The target is a surface-adhesin protein E-like domain-containing protein from Thermodesulfobium, possibly just one domain of it. Its site is a stretch of strands bearing aromatic and aliphatic side chains, bordered by helices and acidic loops.

Target sequence: MEDRWFLGVATEDEDYFIDTRSIQEENGFLEVIIKEVLKTESAKNRELEFIESKINKKVNLDHSLWKWRFNPKNMTYTILSIGYFDSDGKLLLNLKSDESDLHWEEIEPETAAENIFEAVKDVMQNKPERGL

The binder is a 121-residue nanobody, starting as: QVQLVESGGGLVQAGGSLRLSCAASGFTISVWRMEWYRQAPGKEREGVAVLTAFGHGTRYADSVKGRFTISRDNAKNTVYLQMNSLKPEDTAVYYCNVQHPLRNVFGDNYWGQGTQVTVSA

In silico complex, binder last:
Amino acid sequence: MEDRWFLGVATEDEDYFIDTRSIQEENGFLEVIIKEVLKTESAKNRELEFIESKINKKVNLDHSLWKWRFNPKNMTYTILSIGYFDSDGKLLLNLKSDESDLHWEEIEPETAAENIFEAVKDVMQNKPERGL
Amino acid sequence: QVQLVESGGGLVQAGGSLRLSCAASGFTISVWRMEWYRQAPGKEREGVAVLTAFGHGTRYADSVKGRFTISRDNAKNTVYLQMNSLKPEDTAVYYCNVQHPLRNVFGDNYWGQGTQVTVSA
């Protein structure tokens, strides 16, 4: 029985967990939800200042969920949305890209983005193809 | 509030080195795209170095490859530009820029005020 949240990348400052149940392949793209947890109080507090400036109220940040789209043909990625949550799972702020004007970044060697992409591919190799 | 403050510019002889700093506040820099730009007198602003979102991916203008290095210190929430083997052609005002990874969500593209670098022959 596989855990839903797989720790795909851990840095000194962040943990990135793959939502293994969210992985989808559509029209040549790979999509996945990645949970980010900031490890230091200073990083949390800085991000909290950003969130509070957008919603005009005081909240507490536990984690964020980032929807990633990978293009394996040219080794790029884009971020489609971010949800910020408190420890009770309450959505604090939800941000979405304009899909008509996406910005694509290259998946650079030895980066968190590359490690996430490789971890997603590893998870896919251990599952039946497209749910079979 | 998002703010960027550049420092470390100055006068240096050709062949010398400088390290520029871009101190960030109001956000955590590890996931944002960070860039250095420069503008010489009478010229358009040009990109110099990029630190990609979600990591340490770097890109450089051809004119600075091998001489300049962009880096990040997450504990200090600061981006650096190490400039080695400086040439008179590197003389410019240097700006840091930060962009949220969800481009066009905020319309937010933040700039510092710039720091002058002057390289004498």
């Amino acid at each position: 029985m596989e855990d839903r949240w797989f720790l795909g990348v851990a840095t000194e400052d962040e943990d990135y967990f793959i939502d293994t149940r969210s992985i989808q392949e559509e029209n040549g793209f790979l999509e996945v939800i990645i949970k980010e947890v900031l490890k230091t109080e200073s990083a949390k507090n800085r991000e909290l200042e950003f969130i509070e400036s957008k919603i005009n109220k005081k909240v507490n940040l536990d984690h964020s969920l980032w929807k990633w789209r990978f293009n394996p043909k040219n080794m790029t990625y884009t971020i489609l949305s971010i949800g910020y949550f408190d420890s009770d799972g309450k959505l604090l702020l939800n941000l979405k890209s304009d899909e008509s004007d996406l910005h694509w970044e290259e998946i650079e060697p030895e980066t968190a983005a590359e490690n996430i992409f490789e971890a997603v591919k590893d998870v896919m190799q251990n599952k039946p193809e497209r749910g079979l | 509030q998002v703010q960027l403050v550049e420092s470390g510019g100055g006068l240096v002889q050709a062949g010398g080195s400088l390290r520029l700093s871009c101190a960030a506040s109001g956000f955590t820099i590890s996931v944002w795209r960070m860039e250095w730009y420069r503008q010489a007198p009478g010229k358009e602003r040009e990109g110099v170095a990029v630190l990609t979102a979600f990591g340490h991916g770097t890109r450089y203008a051809d004119s600075v490859k091998g001489r300049f290095t962009i880096s990040r210190d997450n504990a200090k929430n600061t981006v650096y530009l190490q400039m080695n083997s400086l040439k008179p052609e590197d003389t410019a005002v240097y700006y840091c820029n930060v962009q949220h990874p969800l481009r066009n969500v905020f319309g937010d593209n933040y700039w510092g005020q710039g720091t002058q670098v002057t390289v004498s022959a």

Numbering runs sequentially along each chain and follows no antibody scheme. Every structure and binding outcome here is computed, and nothing is measured. Each round changes the incumbent, the best design so far.

## Round 1

The changes are F54Y+R103A. In CDR2, Phe54 rests on the target's Tyr16, Trp66, Trp68, Tyr77 and Ile79; in CDR3, Arg103 hydrogen-bonds to target His103. As a result of the pair, predicted affinity decreases, and the starting design stays.

The variant cannot be placed reliably. Burying a hydroxyl or losing the arginine contact could each be costly.

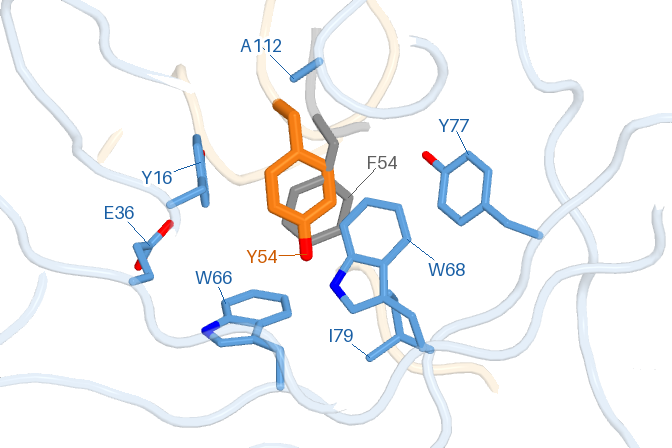
F54Y near target Tyr16, Trp66 and Trp68, with the old side chain gray, the new one orange and target residues blue. The close-ups each come from a single predicted structure, whose polar contacts are dashed; some don't hold up in repeat predictions, and the text doesn't count them.

## Round 2

V105W+D108Y alters CDR3, where Val105 grazes target Leu95 and Lys96 and Asp108 has no regular partner. The pair appears to impair modelled binding and is dropped.

No dependable binding arrangement emerges, so contacts cannot explain the loss.

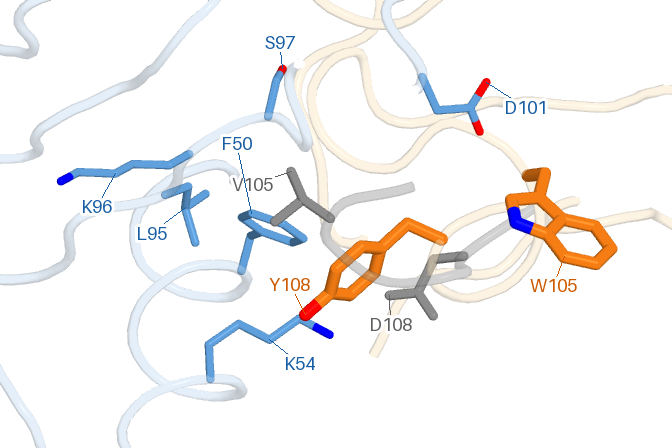
V105W+D108Y laid onto the earlier design's pose, near target Phe50, Lys54 and Leu95.

## Round 3

L51I+T52S+R103K makes conservative changes. In CDR2, Leu51 has no lasting target contact and Thr52 brushes target Glu108; binder Arg103 bonds to target His103. For this variant, predicted affinity stays about level, and the incumbent remains.

Ser52 meets target Thr111, while Lys103 lies against target His103 and forms a salt bridge with Asp101. Either positive side chain may suit this acidic loop.

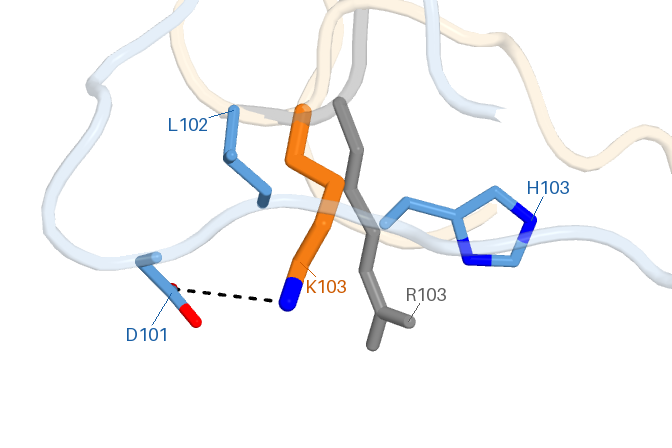
R103K beside target Asp101, Leu102 and His103.

## Round 4

The changes are T28D+V105P. Thr28 in CDR1 hydrogen-bonds to the target backbone at Ala43 and Glu47, and Val105 skims target Leu95 and Lys96. As a result of the pair, predicted affinity increases, and both are carried forward.

Asp28 forms a salt bridge with target Arg46, though it sits near the like charge of target Glu14. Pro105 makes no sustained contact. The charge pair may help, as may a stiffer CDR3.

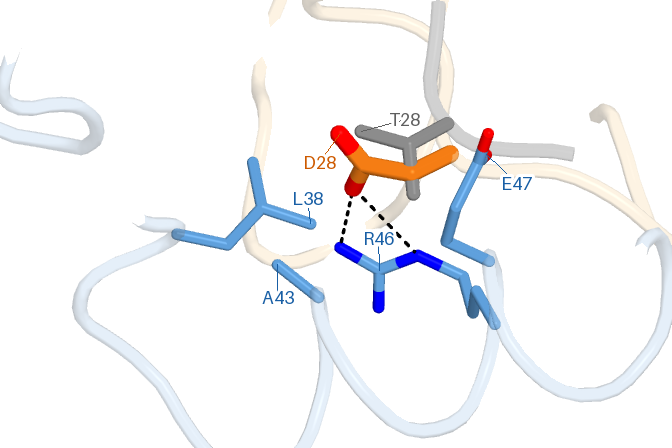
T28D beside target Ala43, Arg46 and Glu47.

## Round 5

F54P+N104H+F106G spans CDR2 and CDR3. Phe54 currently contacts target Tyr16, Trp66 and Trp68, Asn104 brushes target Leu95 and Lys96, and Phe106 leans on target Lys54 and Leu95. The set appears to improve modelled binding and enters the incumbent.

Pro54 nestles against target Trp66, Trp68, Tyr77 and Ile79, and the neighboring binder Gly55 backbone gains a hydrogen bond to that tyrosine. His104 and Gly106 make little or no contact. Proline's compact nonpolar ring plausibly seats CDR2 better, although its contribution is not isolated.

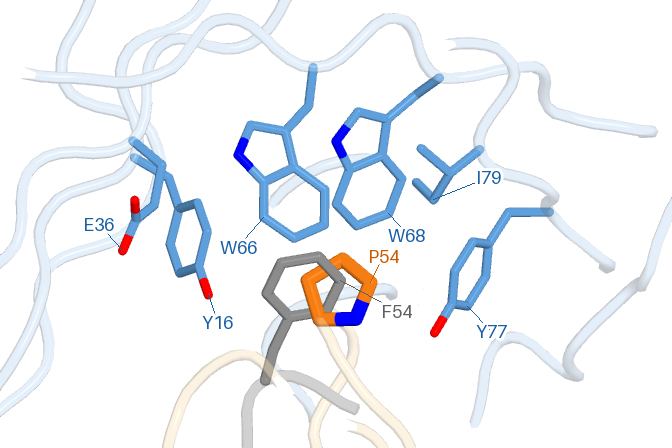
F54P among target Trp66, Trp68, Tyr77 and Ile79.

## Round 6

D28N+H104L replaces the aspartate paired with target Arg46 and a histidine just reaching target Lys96. For this variant, predicted affinity rises, making it the incumbent.

Asn28 stays against target Arg46 without the salt bridge, Leu104 meets target Leu95, and the Arg103 backbone bonds to target Ser97. Better nonpolar packing in CDR3 may outweigh hydrogen bonds lost from CDR1, but either change could be responsible.

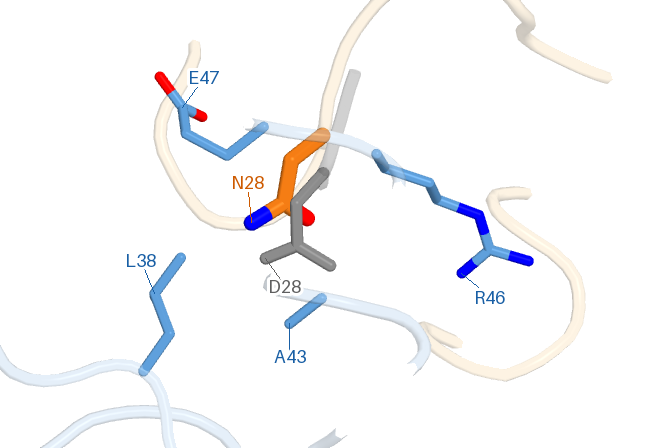
D28N beside target Ala43, Arg46 and Glu47.

## Round 7

The changes are P54F+R103P+L104S. Pro54 occupies the target's aromatic patch, Arg103 engages target Ser97, Asp101 and His103, and Leu104 touches target Leu95. As a result of these changes, predicted affinity decreases sharply, and the incumbent stays.

Phe54 still covers the patch, but Gly55 loses its bond to target Tyr77. Pro103, lacking a backbone NH, no longer bonds to target Ser97, and Ser104 disengages. Any of these losses could contribute.

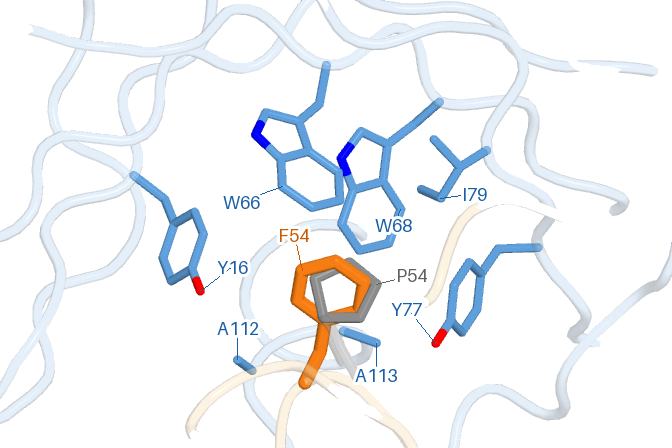
P54F among target Tyr16, Trp66, Trp68 and Tyr77.

## Round 8

F27Y+A53V alters two marginal contacts: Phe27 in CDR1 with target Arg46 and Glu49, and Ala53 in CDR2 with target Tyr77. The pair appears to impair modelled binding severely and is discarded.

Both new side chains remain marginal, while binder Ser30 loses its hydrogen bond to target Glu14. The contacts scarcely explain so large a drop.

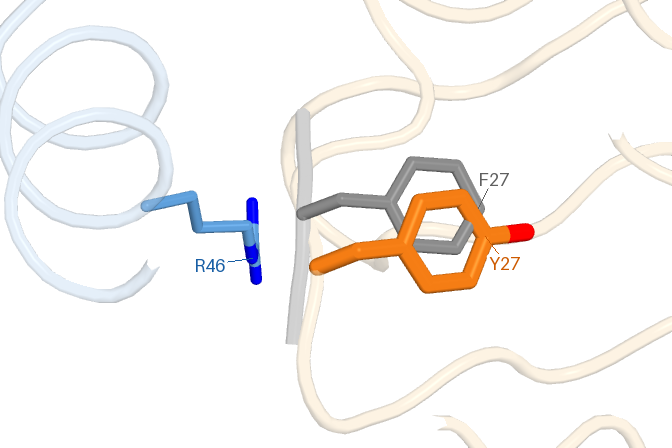
F27Y beside target Arg46.

## Round 9

The changes are G55N+L102I. The Gly55 backbone bonds to target Tyr77, Ala112 and Ala113, and Leu102 in CDR3 lies across target Ile79 through Ile82, Leu95 and Lys96. For this variant, predicted affinity falls, so neither is kept.

Asn55 adds contacts with target Thr111, but binder His56 loses hydrogen bonds to target Glu14 and Tyr16. Ile102 trades target Leu80 for Ser97. The extra side chain or the altered branching may disturb a close fit.

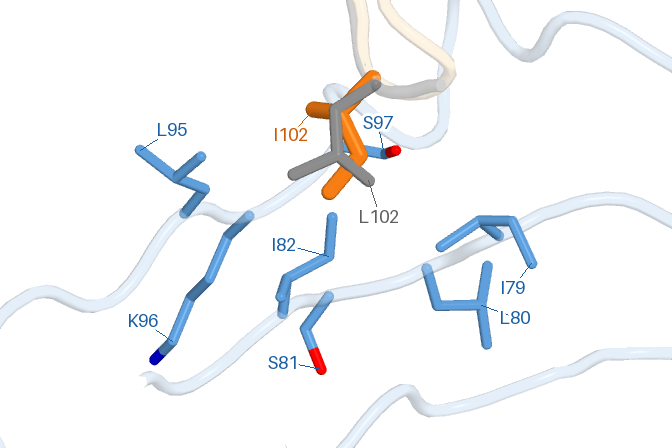
L102I against target Ile79, Leu80, Ile82 and Leu95.

## Round 10

P54F+R103P revisits the proline on the aromatic patch and the arginine at target Ser97, Asp101 and His103. As a result of the pair, predicted affinity decreases steeply, and the incumbent stands.

Pro103 retains contact with target Asp101 and His103 but lacks the Ser97 bond, and Gly55 loses bonds to target Tyr77 and Ala112. The drop in round 7 therefore does not require L104S. Lost backbone bonds are a likely cause, though the two changes remain unseparated.

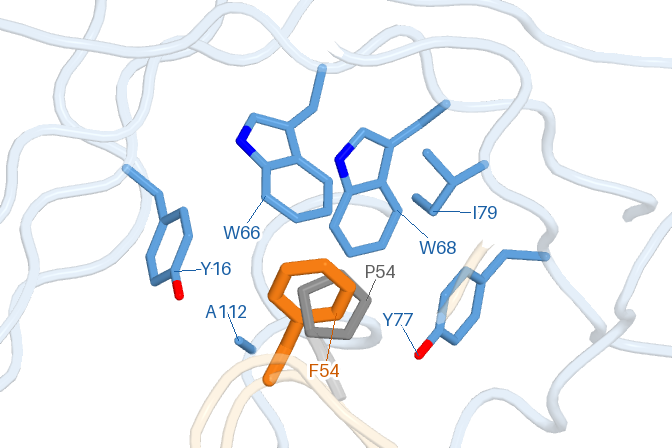
P54F near target Trp66, Trp68, Tyr77 and Ala112.

## Round 11

Q99E+L104W alters CDR3, where Gln99 lightly touches target His103 and Leu104 rests on target Leu95. The pair appears to impair modelled binding and is set aside.

Trp104 finds no additional partner, Glu99 has no stable contact, and binder Arg33 leaves target His103. Added negative charge may be unwelcome near the target's acidic loop.

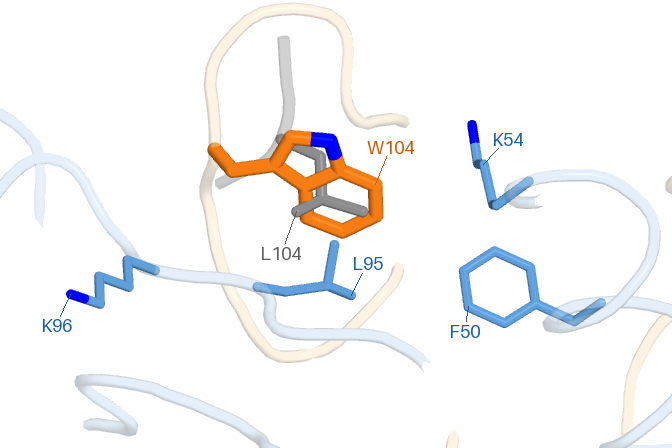
L104W near target Phe50, Leu95 and Lys96.

## Round 12

G55F+L104F replaces the glycine bonded to target Tyr77, Ala112 and Ala113 and the leucine on target Leu95. For this variant, predicted affinity falls far below that of the incumbent, which stays.

Phe55 reaches target Tyr16, Trp68 and Ile116, but its backbone bonds vanish and Pro54 leaves target Tyr77 and Ile79. Phe104 keeps leucine's partner, so displacement of CDR2 seems the likelier cause.

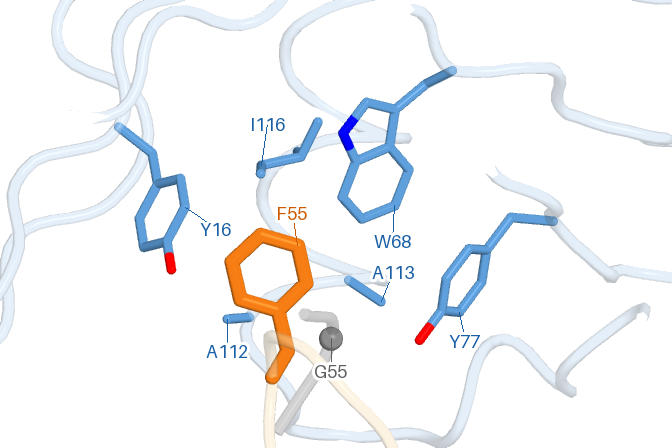
G55F among target Tyr16, Trp68, Ala112 and Ile116.

## Round 13

The changes are G26M+G55W. Gly26 in CDR1 skirts target Glu49 and Phe50, while Gly55 bonds to target Tyr77, Ala112 and Ala113. As a result of the pair, predicted affinity decreases greatly, and neither is retained.

Met26 contacts target Glu49. Trp55 behaves like phenylalanine, gaining nonpolar contacts while sacrificing the backbone bonds and part of Pro54's seat. Bulk here probably pries the loop out of position.

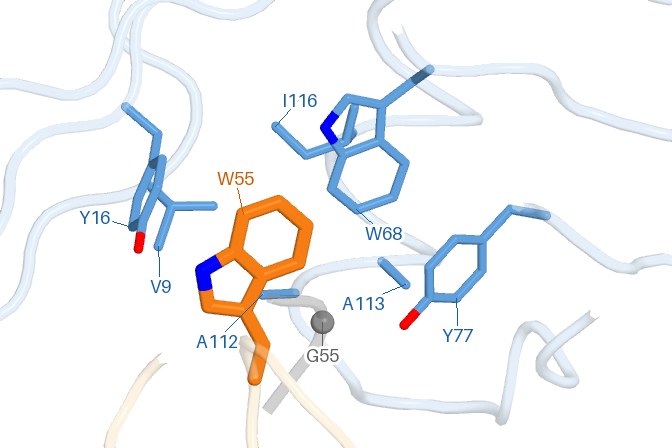
G55W among target Tyr16, Trp68, Ala113 and Ile116.

## Round 14

G55I+R103Y alters the same backbone-bonded glycine and the arginine engaging target Ser97, Asp101 and His103. The pair appears to impair modelled binding heavily and is dropped.

Ile55 reaches target Val9, Tyr16 and Ile116, again without the backbone bonds. Tyr103 hydrogen-bonds to target His103 but loses arginine's other partners. Both loops may contribute to the loss.

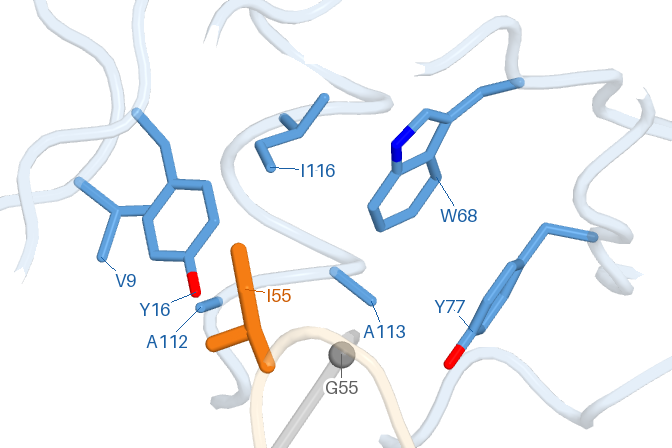
G55I among target Val9, Tyr16, Ala112 and Ile116.

## Round 15

The changes are F27D+S30T+A53L. Ser30 in CDR1 hydrogen-bonds to target Glu14; Phe27 grazes target Arg46 and Glu49, as Ala53 does target Tyr77. For this variant, predicted affinity falls sharply, leaving the incumbent in place.

The binder shifts. Asp27 meets target Phe50 as binder Trp32 leaves it, Thr30 lacks serine's bond, and the Leu53 backbone bonds to target Tyr77. A carboxylate probably suits the phenyl ring less well than tryptophan does.

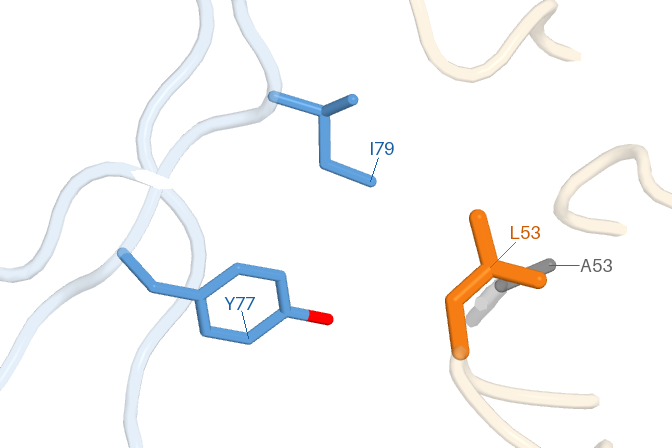
A53L beside target Tyr77 and Ile79.

## Round 16

S30W+H100K replaces the serine bonded to target Glu14 and the CDR3 histidine lying against target Phe50. As a result of the pair, predicted affinity decreases greatly, and both are discarded.

The complex is too uncertain to interpret. Tryptophan may crowd a small polar site, or lysine may substitute poorly for a ring.

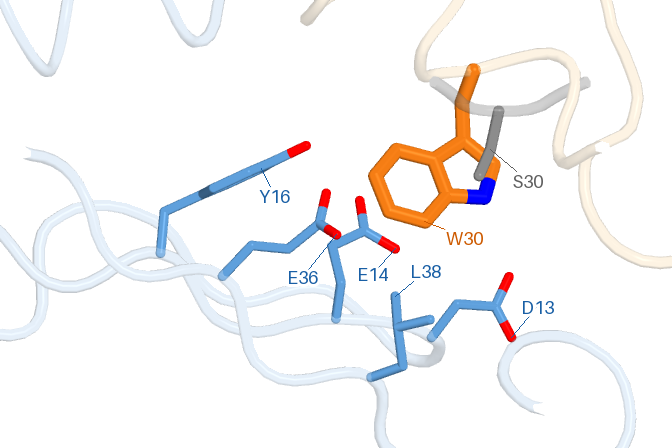
S30W near target Asp13, Glu14 and Tyr16.

## Round 17

Q99R+L104Y alters the glutamine brushing target His103 and the leucine on target Leu95. For this variant, predicted affinity falls, and the incumbent is kept.

Arg99 finds no steady partner. Tyr104 preserves leucine's contact, but Arg103 loses target Ser97 and Asp101. As with Glu99, binder Arg33 leaves target His103, suggesting a disturbed local fit more than a simple charge effect.

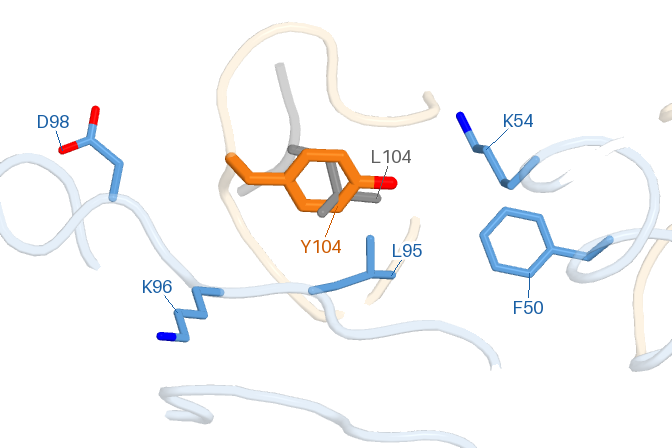
L104Y near target Phe50, Leu95 and Lys96.

## What the target wants

The best design comes from round 6 and is predicted to bind far better than the start, with a confidently modelled interface. Its net changes are T28N+F54P+N104L+V105P+F106G.

Final sequence: QVQLVESGGGLVQAGGSLRLSCAASGFNISVWRMEWYRQAPGKEREGVAVLTAPGHGTRYADSVKGRFTISRDNAKNTVYLQMNSLKPEDTAVYYCNVQHPLRLPGGDNYWGQGTQVTVSA

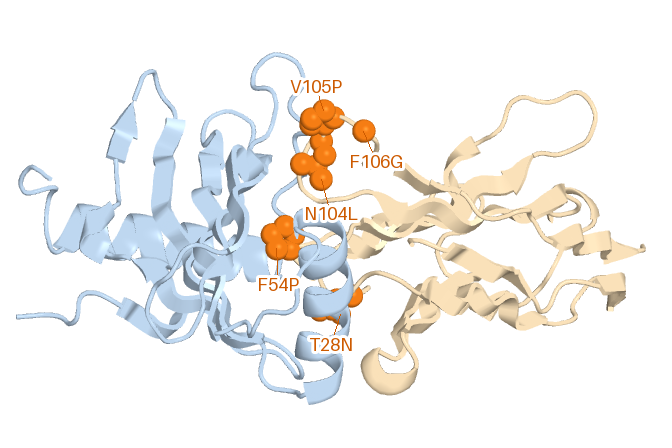
The final complex, with the target pale blue, the binder pale orange and side chains that differ from the start as orange spheres.

The predictions favor a compact CDR2. Pro54 supplies a small nonpolar ring for target Trp66, Trp68, Tyr77 and Ile79, Gly55 brings its backbone to target Tyr77, Ala112 and Ala113, and His56 hydrogen-bonds to target Glu14 and Tyr16.

In CDR3, they favor leucines at 102 and 104 for the target's strands around Ile79 and Leu95, and a positive side chain at 103 beside target Asp101 and His103. In CDR1, the favored design has small polar residues, Asn28 at target Arg46 and Ser30 at target Glu14, with positive Arg33 paired to target Glu105. The rings of binder Trp32 and His100 cover target Phe50.

Because changes always come in groups, individual preferences remain inferences. The predictions argue against bulk at binder position 55, aromatics at 104, charge at 99, replacing Ser30, and combining Phe54 with Pro103. Extra side-chain contact repeatedly fails to improve predicted binding when the backbone hydrogen bonds of CDR2 are lost.